The target was an acyl-CoA thioesterase.

Target sequence: MKELSVYPIVHEQTVAWGDMDAFGHVNNVQYYRYIESARIAYLMALNIFDQDILTVVASSQCKYLSPVFYPDVLHIGARIEELRNSAFRMHYVLWSKAQNQVVATGEAVLVCVTKHDSKKVNIPDSIRNKIIQLESNAGHNLVSH

Starting minibinder sequence: SLRLEKKEVGDYKYFAELKKDKDGNLVLYYYYYPKDEPGDPDDDVSYENYLPGISEDDPDLEKIMEKQLNYFIDYMEDVHNN

Co-folded model of the target and the binder:
């Protein structure tokens, strides 16, 4: 899938029967849960959870291109599009194995906060550098603010 | 609309409105406009956040909405100033 080649993290997500609603396709909110799994895979690669930091979702969007049905496996690319002092914006591509095509795209804004009092905190330099390197390894040159 | 939270920061007024989508999921819609320009909540909903696992009867719902709106504002204020 060449659409995923510029995404440093690709998460594989099995669609469960229970992910579908009464209308016979995956519920819209479930796409955000799938995207969350891909985001966690990205964040785990950074070891960000070893810091005194959490990320919170300040905004998220999903563009639904084709309905998803059980059975299926989604390949979900995750990358950072924009890196700011305390926040970053991620983009996601959801590729359906069953349909052999992109079925959705997503975007999320994440804000770094301290674990103990949820105050906004700058992205640590070590984590910022890991992001830049991880994106560069996938052929994506990220400009930091 | 179930609930509305609003805040003025910098040159903008910010709003978060809690609605249900057509499947009954709680969705927090964000919108904003310049202080000098009246906004219509129905005009430019361009940002959203799903609240899975939160019920409309959650006793902390208003605190959750305010916290989420503050995170959105923090991001948007950085965008507006850069």
């Amino acid at each position: 899938m060449k659409e995923l080649s510029v995404y440093p993290i690709v998460h594989e997500q099995t669609v469960a029967w229970g992910d579908m609603d009464a209308f016979g396709h995956v519920n819209n909110v479930q796409y955000y849960r799938y995207i969350e799994s891909a985001r966690i895979a990205y964040l785990m690669a950074l070891n960000i959870f070893d810091q005194d930091i959490l990320t919170v979702v300040a905004s998220s969007q999903c563009k639904y291109l084709s309905p998803v049905f059980y059975p299926d496996v989604l390949h979900i690319g995750a990358r950072i599009e924009e890196l700011r002092n305390s926040a970053f914006r991620m983009h996601y591509v959801l590729w359906s194995k069953a349909q052999n095509q992109v079925v959705a795209t997503g975007e999320a804004v994440l804000v770094c906060v301290t674990k103990h009092d949820s105050k906004k905190v700058n992205i640590p330099d070590s984590i910022r550098n890991k992001i830049i390197q991880l994106e560069s390894n996938a052929g994506h040159n990220l400009v930091s603010h | 609309s179930l609930r509305l939270e609003k805040k003025e920061v910098g040159d903008y007024k910010y709003f978060a409105e809690l609605k249900k989508d057509k499947d009954g999921n709680l969705v927090l819609y964000y919108y904003y406009y310049p202080k000098d320009e009246p906004g219509d909540p129905d005009d430019d909903v361009s940002y959203e956040n799903y609240l899975p696992g939160i019920s409309e009867d959650d006793p902390d719902l208003e605190k959750i909405m305010e916290k989420q709106l503050n995170y959105f504002i923090d991001y948007m204020e950085d965008v507006h100033n850069n």

All structures and binding outcomes described here were computed, not measured.

The first variant was Asn49→Lys/Asn70→Gln. Binder Asn49, in strand 4, hydrogen-bonded to the backbone of target Val57, while Asn70, in the helix, had no stable contact. Predicted affinity decreased, and the starting design remained the current lead. The variant could not be placed reliably on the target, so loss of the hydrogen bond was only a possible cause.

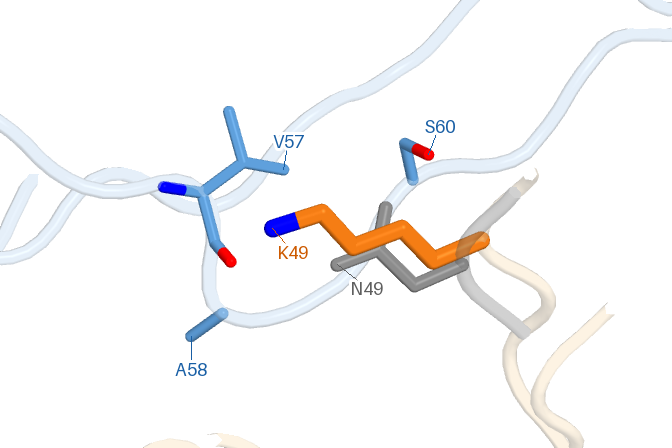
Asn49→Lys overlaid on the earlier pose near target Val57, Ala58 and Ser60, with the old side chain gray, the new one orange and target residues blue. Only one of the repeated predictions is pictured each time, with dashes for its possible hydrogen bonds; the description keeps to bonds found in a majority of the models.

Tyr47→Gln/Tyr50→Ser replaced two rings in strand 4: Tyr47 rested on target Ser59, and Tyr50 on target Val29 and Tyr32. This was a poorer predicted binder and was dropped. No dependable pose emerged, perhaps because smaller polar side chains could not cover the same surface.

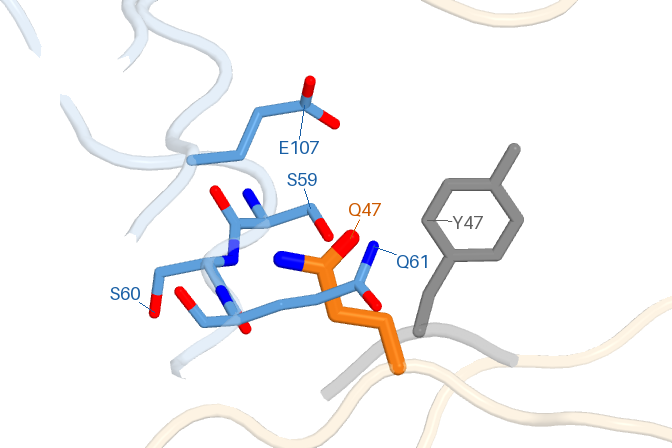
Tyr47→Gln overlaid on the earlier pose, with target Ser59, Ser60, Gln61 and Glu107.

Asp36→Ser/Asp74→Phe changed a loop residue with no stable contact and a helix residue that grazed target Lys120. Predicted affinity increased greatly, making this the current lead. Ser36 found no partner, but Phe74 packed against target Val111, Val113, Lys119 and Lys120. Binder Glu77 gained a salt bridge to target Lys120, and binder Asp78 engaged target Ser86. Elsewhere, binder Asp23 no longer sat near the like charge of target Asp21, and binder Tyr30 lost contacts with target Ala58 and Ser59. Burying a ring among valines and lysine stems seemed the likeliest benefit, although neither mutation was tested alone.

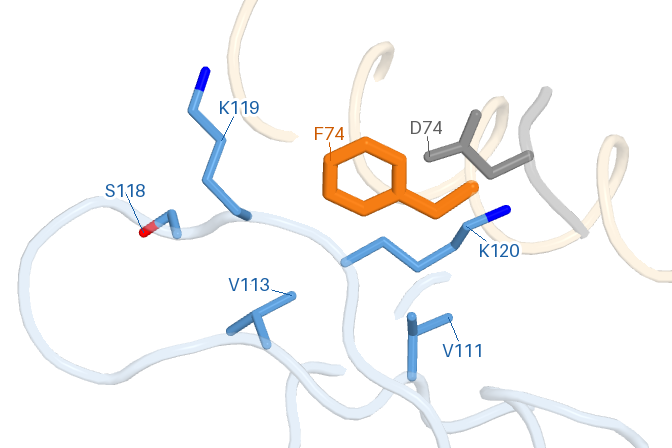
Asp74→Phe with target Val111, Val113, Lys119 and Lys120.

In Asn25→Leu/Phe74→Ile, the old strand 3 asparagine touched target Val29, and the phenylalanine covered the valine and lysine patch. Predicted affinity decreased, so the current lead stood. Leu25 still met target Val29, but Ile74 reached only target Val111 and Lys120. Binder Asn49 changed partners, and binder Asp78 lost a salt bridge to target Lys120. Isoleucine was probably too compact to span the patch.

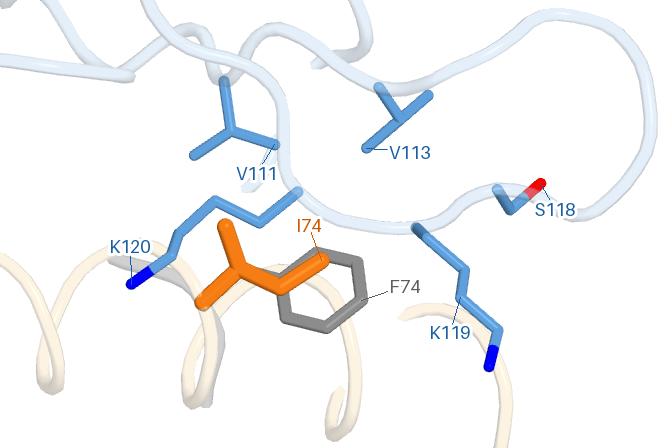
Phe74→Ile with target Val111, Val113, Lys119 and Lys120.

Next came Tyr47→Thr/Tyr71→Arg. Tyr47 now only brushed target Ser59, while Tyr71, in the helix, lay against target Val56 and Ala58. The result, a far poorer predicted binder, was discarded. Thr47 had no lasting contact, and binder Asn49 lost its bond to target Val57. Arg71 kept the tyrosine's partners, suggesting a cost for placing charge on a nonpolar surface.

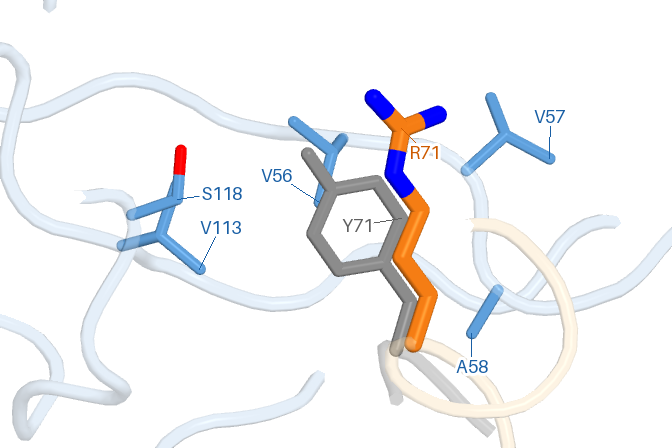
Tyr71→Arg with target Val56, Val57, Ala58 and Val113.

Lys13→Met altered a strand 2 residue outside the interface. Predicted affinity was essentially unchanged, and the mutation was not kept. Met13 also stayed clear of the target, and hydrogen bonds that appeared elsewhere brought no evident benefit.

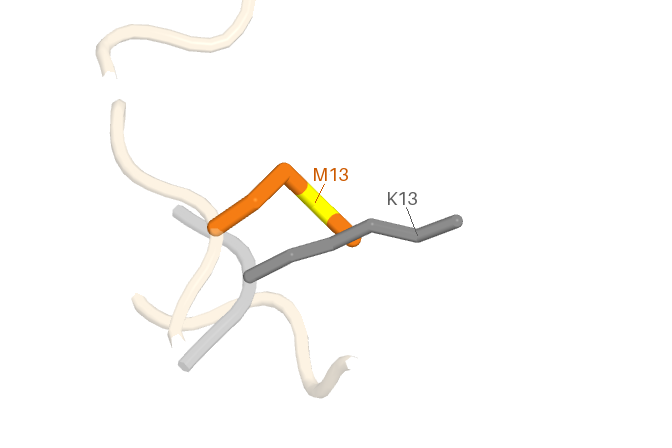
Lys13→Met, with no target residue near enough to draw.

Phe72→Tyr/Asp78→Asn modified the helix. Phe72 grazed target Ala58. Asp78 nestled against target Arg84, Asn85 and Ser86, hydrogen-bonded to the target backbone at Asn85, Ser86 and Ala87, and paired with target Lys120. Predicted affinity decreased sharply, and the current lead stayed. The complex could not be modelled with confidence. A neutral amide would forfeit the salt bridge and probably suit the loop's backbone less well, though the added hydroxyl at binder position 72 could also have hurt.

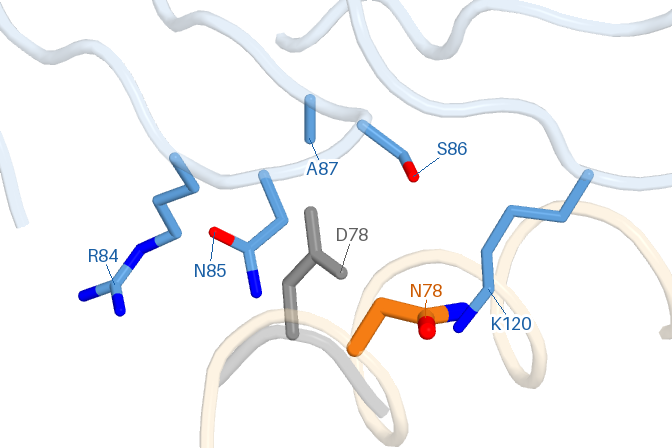
Asp78→Asn overlaid on the earlier pose, with target Arg84, Asn85, Ser86, Ala87 and Lys120.

Asp78→Tyr/Val79→Trp replaced the same loop-binding aspartate and its neighbor, which leaned on target Arg84. A much poorer predicted binder resulted and was set aside. Its placement was uncertain; the lost charge or crowding by two large rings may have disrupted the fit.

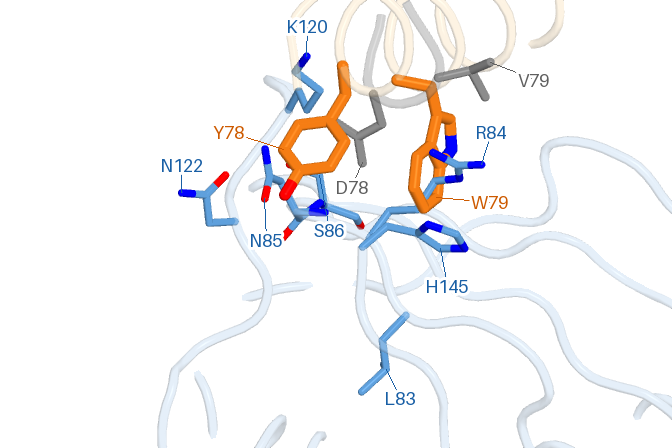
Asp78→Tyr/Val79→Trp overlaid on the earlier pose, with target Arg84, Asn85, Ser86 and Lys120.

Glu48→Asp shortened a strand 4 residue that touched target Gln61 and bonded through its backbone to target Ser59 and Ser60. Predicted affinity held about level, and Glu48 stayed. Asp48 preserved those backbone bonds and added hydrogen bonding to target Gln61, while binder Asn49 lost its bond to target Val57. The backbone pairing apparently tolerated a shorter side chain.

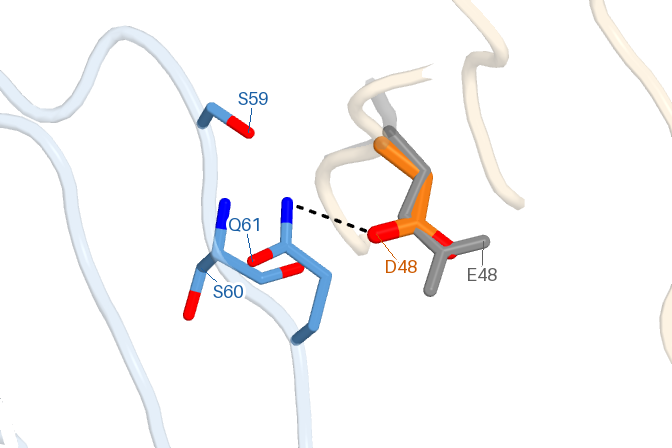
Glu48→Asp with target Ser59, Ser60 and Gln61.

Asn49→Ser/Tyr71→His followed. In the current lead, Asn49 bonded to target Val57 and touched target Ser59, and Tyr71 covered target Val56 and Ala58. A large decrease in predicted affinity ruled the pair out. No reliable pose was available to explain it, but serine would have less reach and histidine less nonpolar surface.

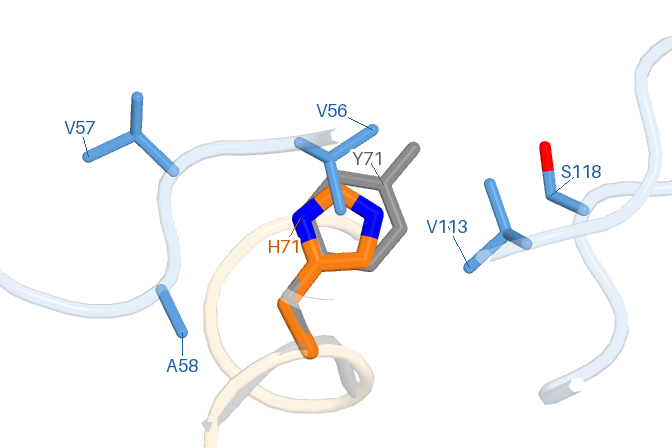
Tyr71→His overlaid on the earlier pose, with target Val56, Val57, Ala58 and Val113.

Gly53→Tyr added a ring at a loop position with no stable contact. The variant was neither a better nor a poorer predicted binder and was not adopted. Tyr53 lay against target Arg33 and hydrogen-bonded to target Glu36, contacts that were perhaps too exposed to add much.

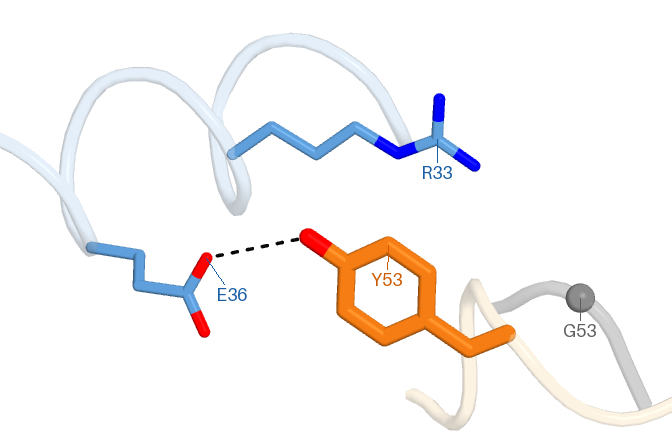
Gly53→Tyr with target Arg33 and Glu36.

Phe74→Val/Asp78→Gln removed both the ring covering target Val111, Val113, Lys119 and Lys120 and the carboxylate holding the target's Asn85 to Ala87 backbone. Predicted affinity decreased steeply, leaving the current lead in place. The variant had no trustworthy pose, plausibly because it gave up packing and charge together.

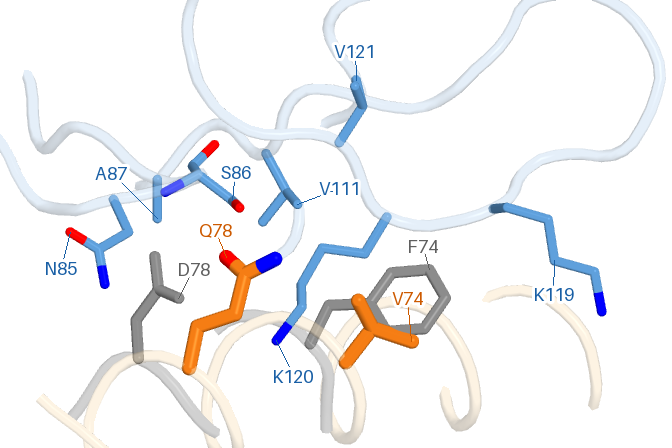
Phe74→Val/Asp78→Gln overlaid on the earlier pose, with target Asn85, Ser86, Ala87, Val111 and Lys120.

Lys22→Arg exchanged a loop residue that skimmed target Asn28. With no appreciable change in predicted affinity, it was left behind. Arg22 made no persistent contact, consistent with a peripheral position.

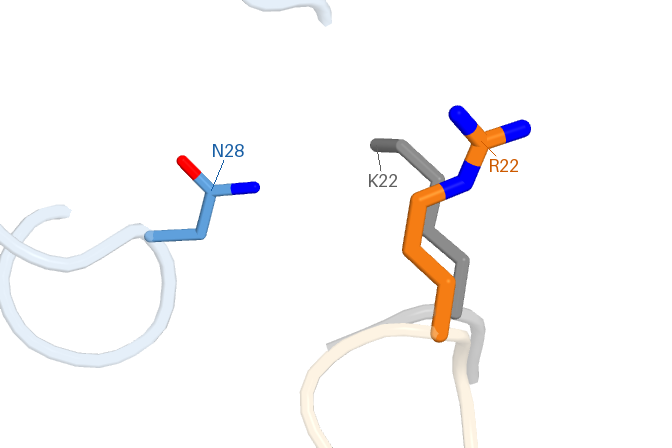
Lys22→Arg with target Asn28.

Glu48→Gln/Phe74→Asp altered the strand residue alongside target Ser59 to Gln61 and the ring on the valine and lysine patch. It proved a far poorer predicted binder and was rejected. Gln48 kept the backbone bonds, but Asp74 touched only target Lys120. Binder Glu77 lost its salt bridge, and binder Asp78 let go of target Ser86. This reversal of earlier gains pointed to the missing ring.

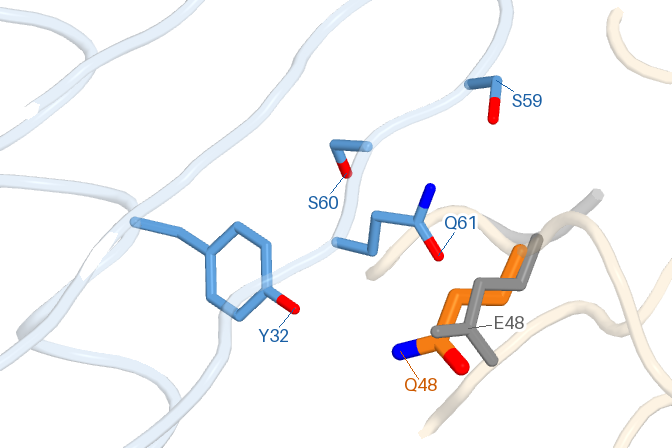
Glu48→Gln with target Tyr32, Ser59, Ser60 and Gln61.

Glu48→Gln was then made alone, again replacing the glutamate beside target Ser59 to Gln61. Predicted affinity increased, and the variant became the current lead, implicating Phe74→Asp in the preceding loss. Gln48 made the same contacts as glutamate, so contacts did not explain the gain. A neutral amide may have been easier to bury partly than either acid.

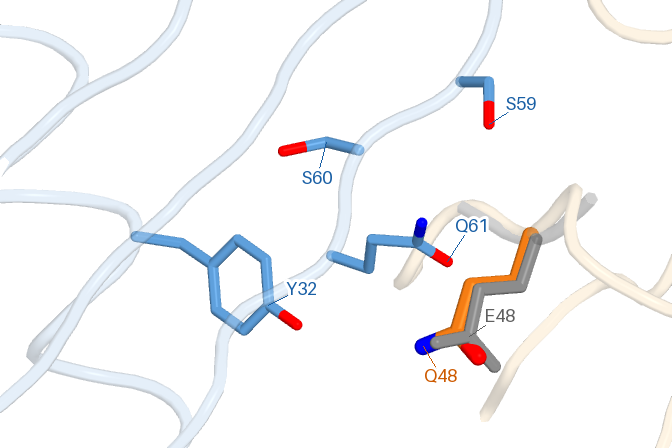
Glu48→Gln with target Tyr32, Ser59, Ser60 and Gln61.

Tyr30→Leu/Pro52→Ile changed two lightly engaged residues: Tyr30, in strand 3, brushed target Ala58, and Pro52, in a loop, brushed target Val29. This better predicted binder took over as the current lead. Leu30 remained marginal, whereas Ile52 packed against target Val29 and Tyr32. Fuller nonpolar coverage of that target helix was the likely reason, though the mutations were not separated.

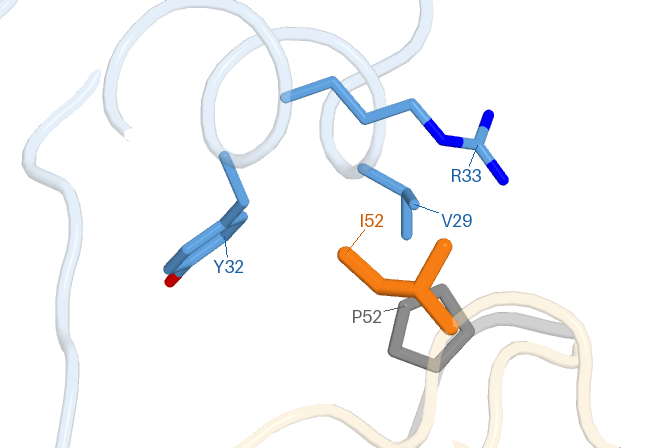
Pro52→Ile with target Val29, Tyr32 and Arg33.

Asp40→Glu lengthened a loop residue away from the target. Predicted affinity stayed about the same, and so the current lead was kept. Glu40 likewise made no stable contact, which probably explained the indifference.

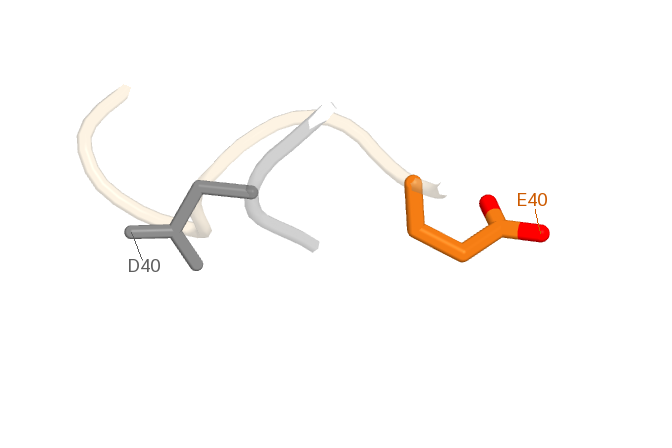
Asp40→Glu, with the earlier binder overlaid on the new pose and no target residue near enough to draw.

Lys22→Thr/Asp23→Ala removed two loop charges. Lys22 by now had no lasting contact, and Asp23 grazed target Asn28. The variant was a comparable predicted binder and was not retained. Thr22 stayed free, Ala23 skimmed target Asn27, and binder Ile52 lost its packing against target Tyr32. These charges appeared to matter little.

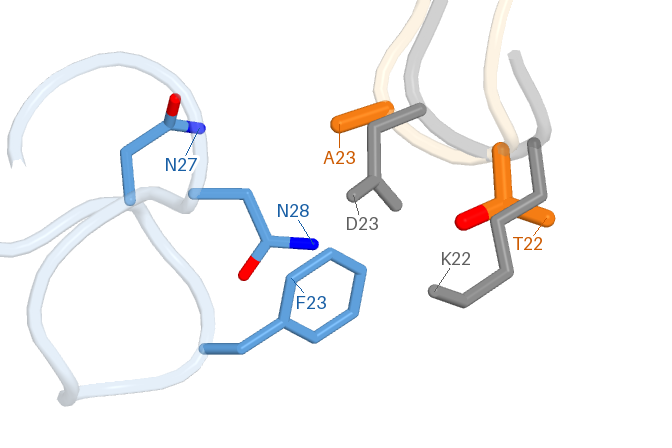
Lys22→Thr/Asp23→Ala with target Phe23, Asn27 and Asn28.

The best design overall carried Tyr30→Leu/Asp36→Ser/Glu48→Gln/Pro52→Ile/Asp74→Phe. It was a far better predicted binder than the start, with a confidently modelled interface.

Final sequence: SLRLEKKEVGDYKYFAELKKDKDGNLVLYLYYYPKSEPGDPDDDVSYQNYLIGISEDDPDLEKIMEKQLNYFIFYMEDVHNN

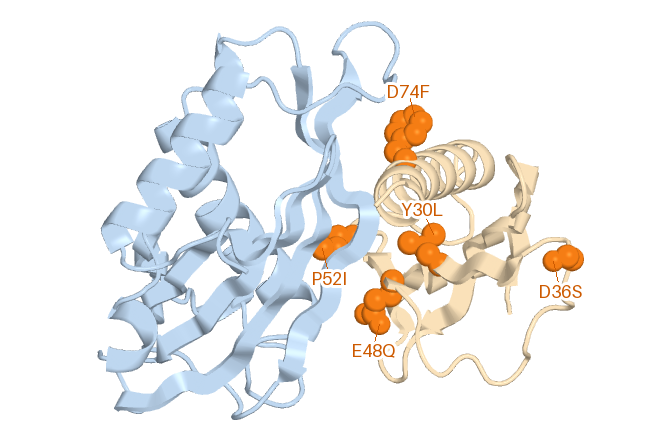
The final complex, with the target pale blue, the binder pale orange and side chains that differ from the start as orange spheres.

The predictions favored a binder helix presenting large nonpolar surfaces: Phe74 over target Val111, Val113, Lys119 and Lys120, Tyr71 over target Val56 and Ala58, and the untested Tyr75 over target Ala87 and Val109. They also favored keeping the short acid Asp78 against the target's Asn85 to Ala87 backbone, flanked by binder Glu77 pairing with target Lys120 and binder Val79 touching target Arg84. In strand 4, neutral Gln48 was preferred to either acid where the backbone paired with target Ser60. Aromatic Tyr50 and aliphatic Ile52 covered target Val29 and Tyr32.

Predicted affinity decreased in variants that shrank or charged binder position 74, replaced Asp78, made position 71 more polar, or disturbed Tyr47, Asn49 and Tyr50, although all of that evidence came from paired mutations. Changes at the outlying binder positions 13, 22, 23, 40 and 53 offered no clear predicted gain, even when they added contacts.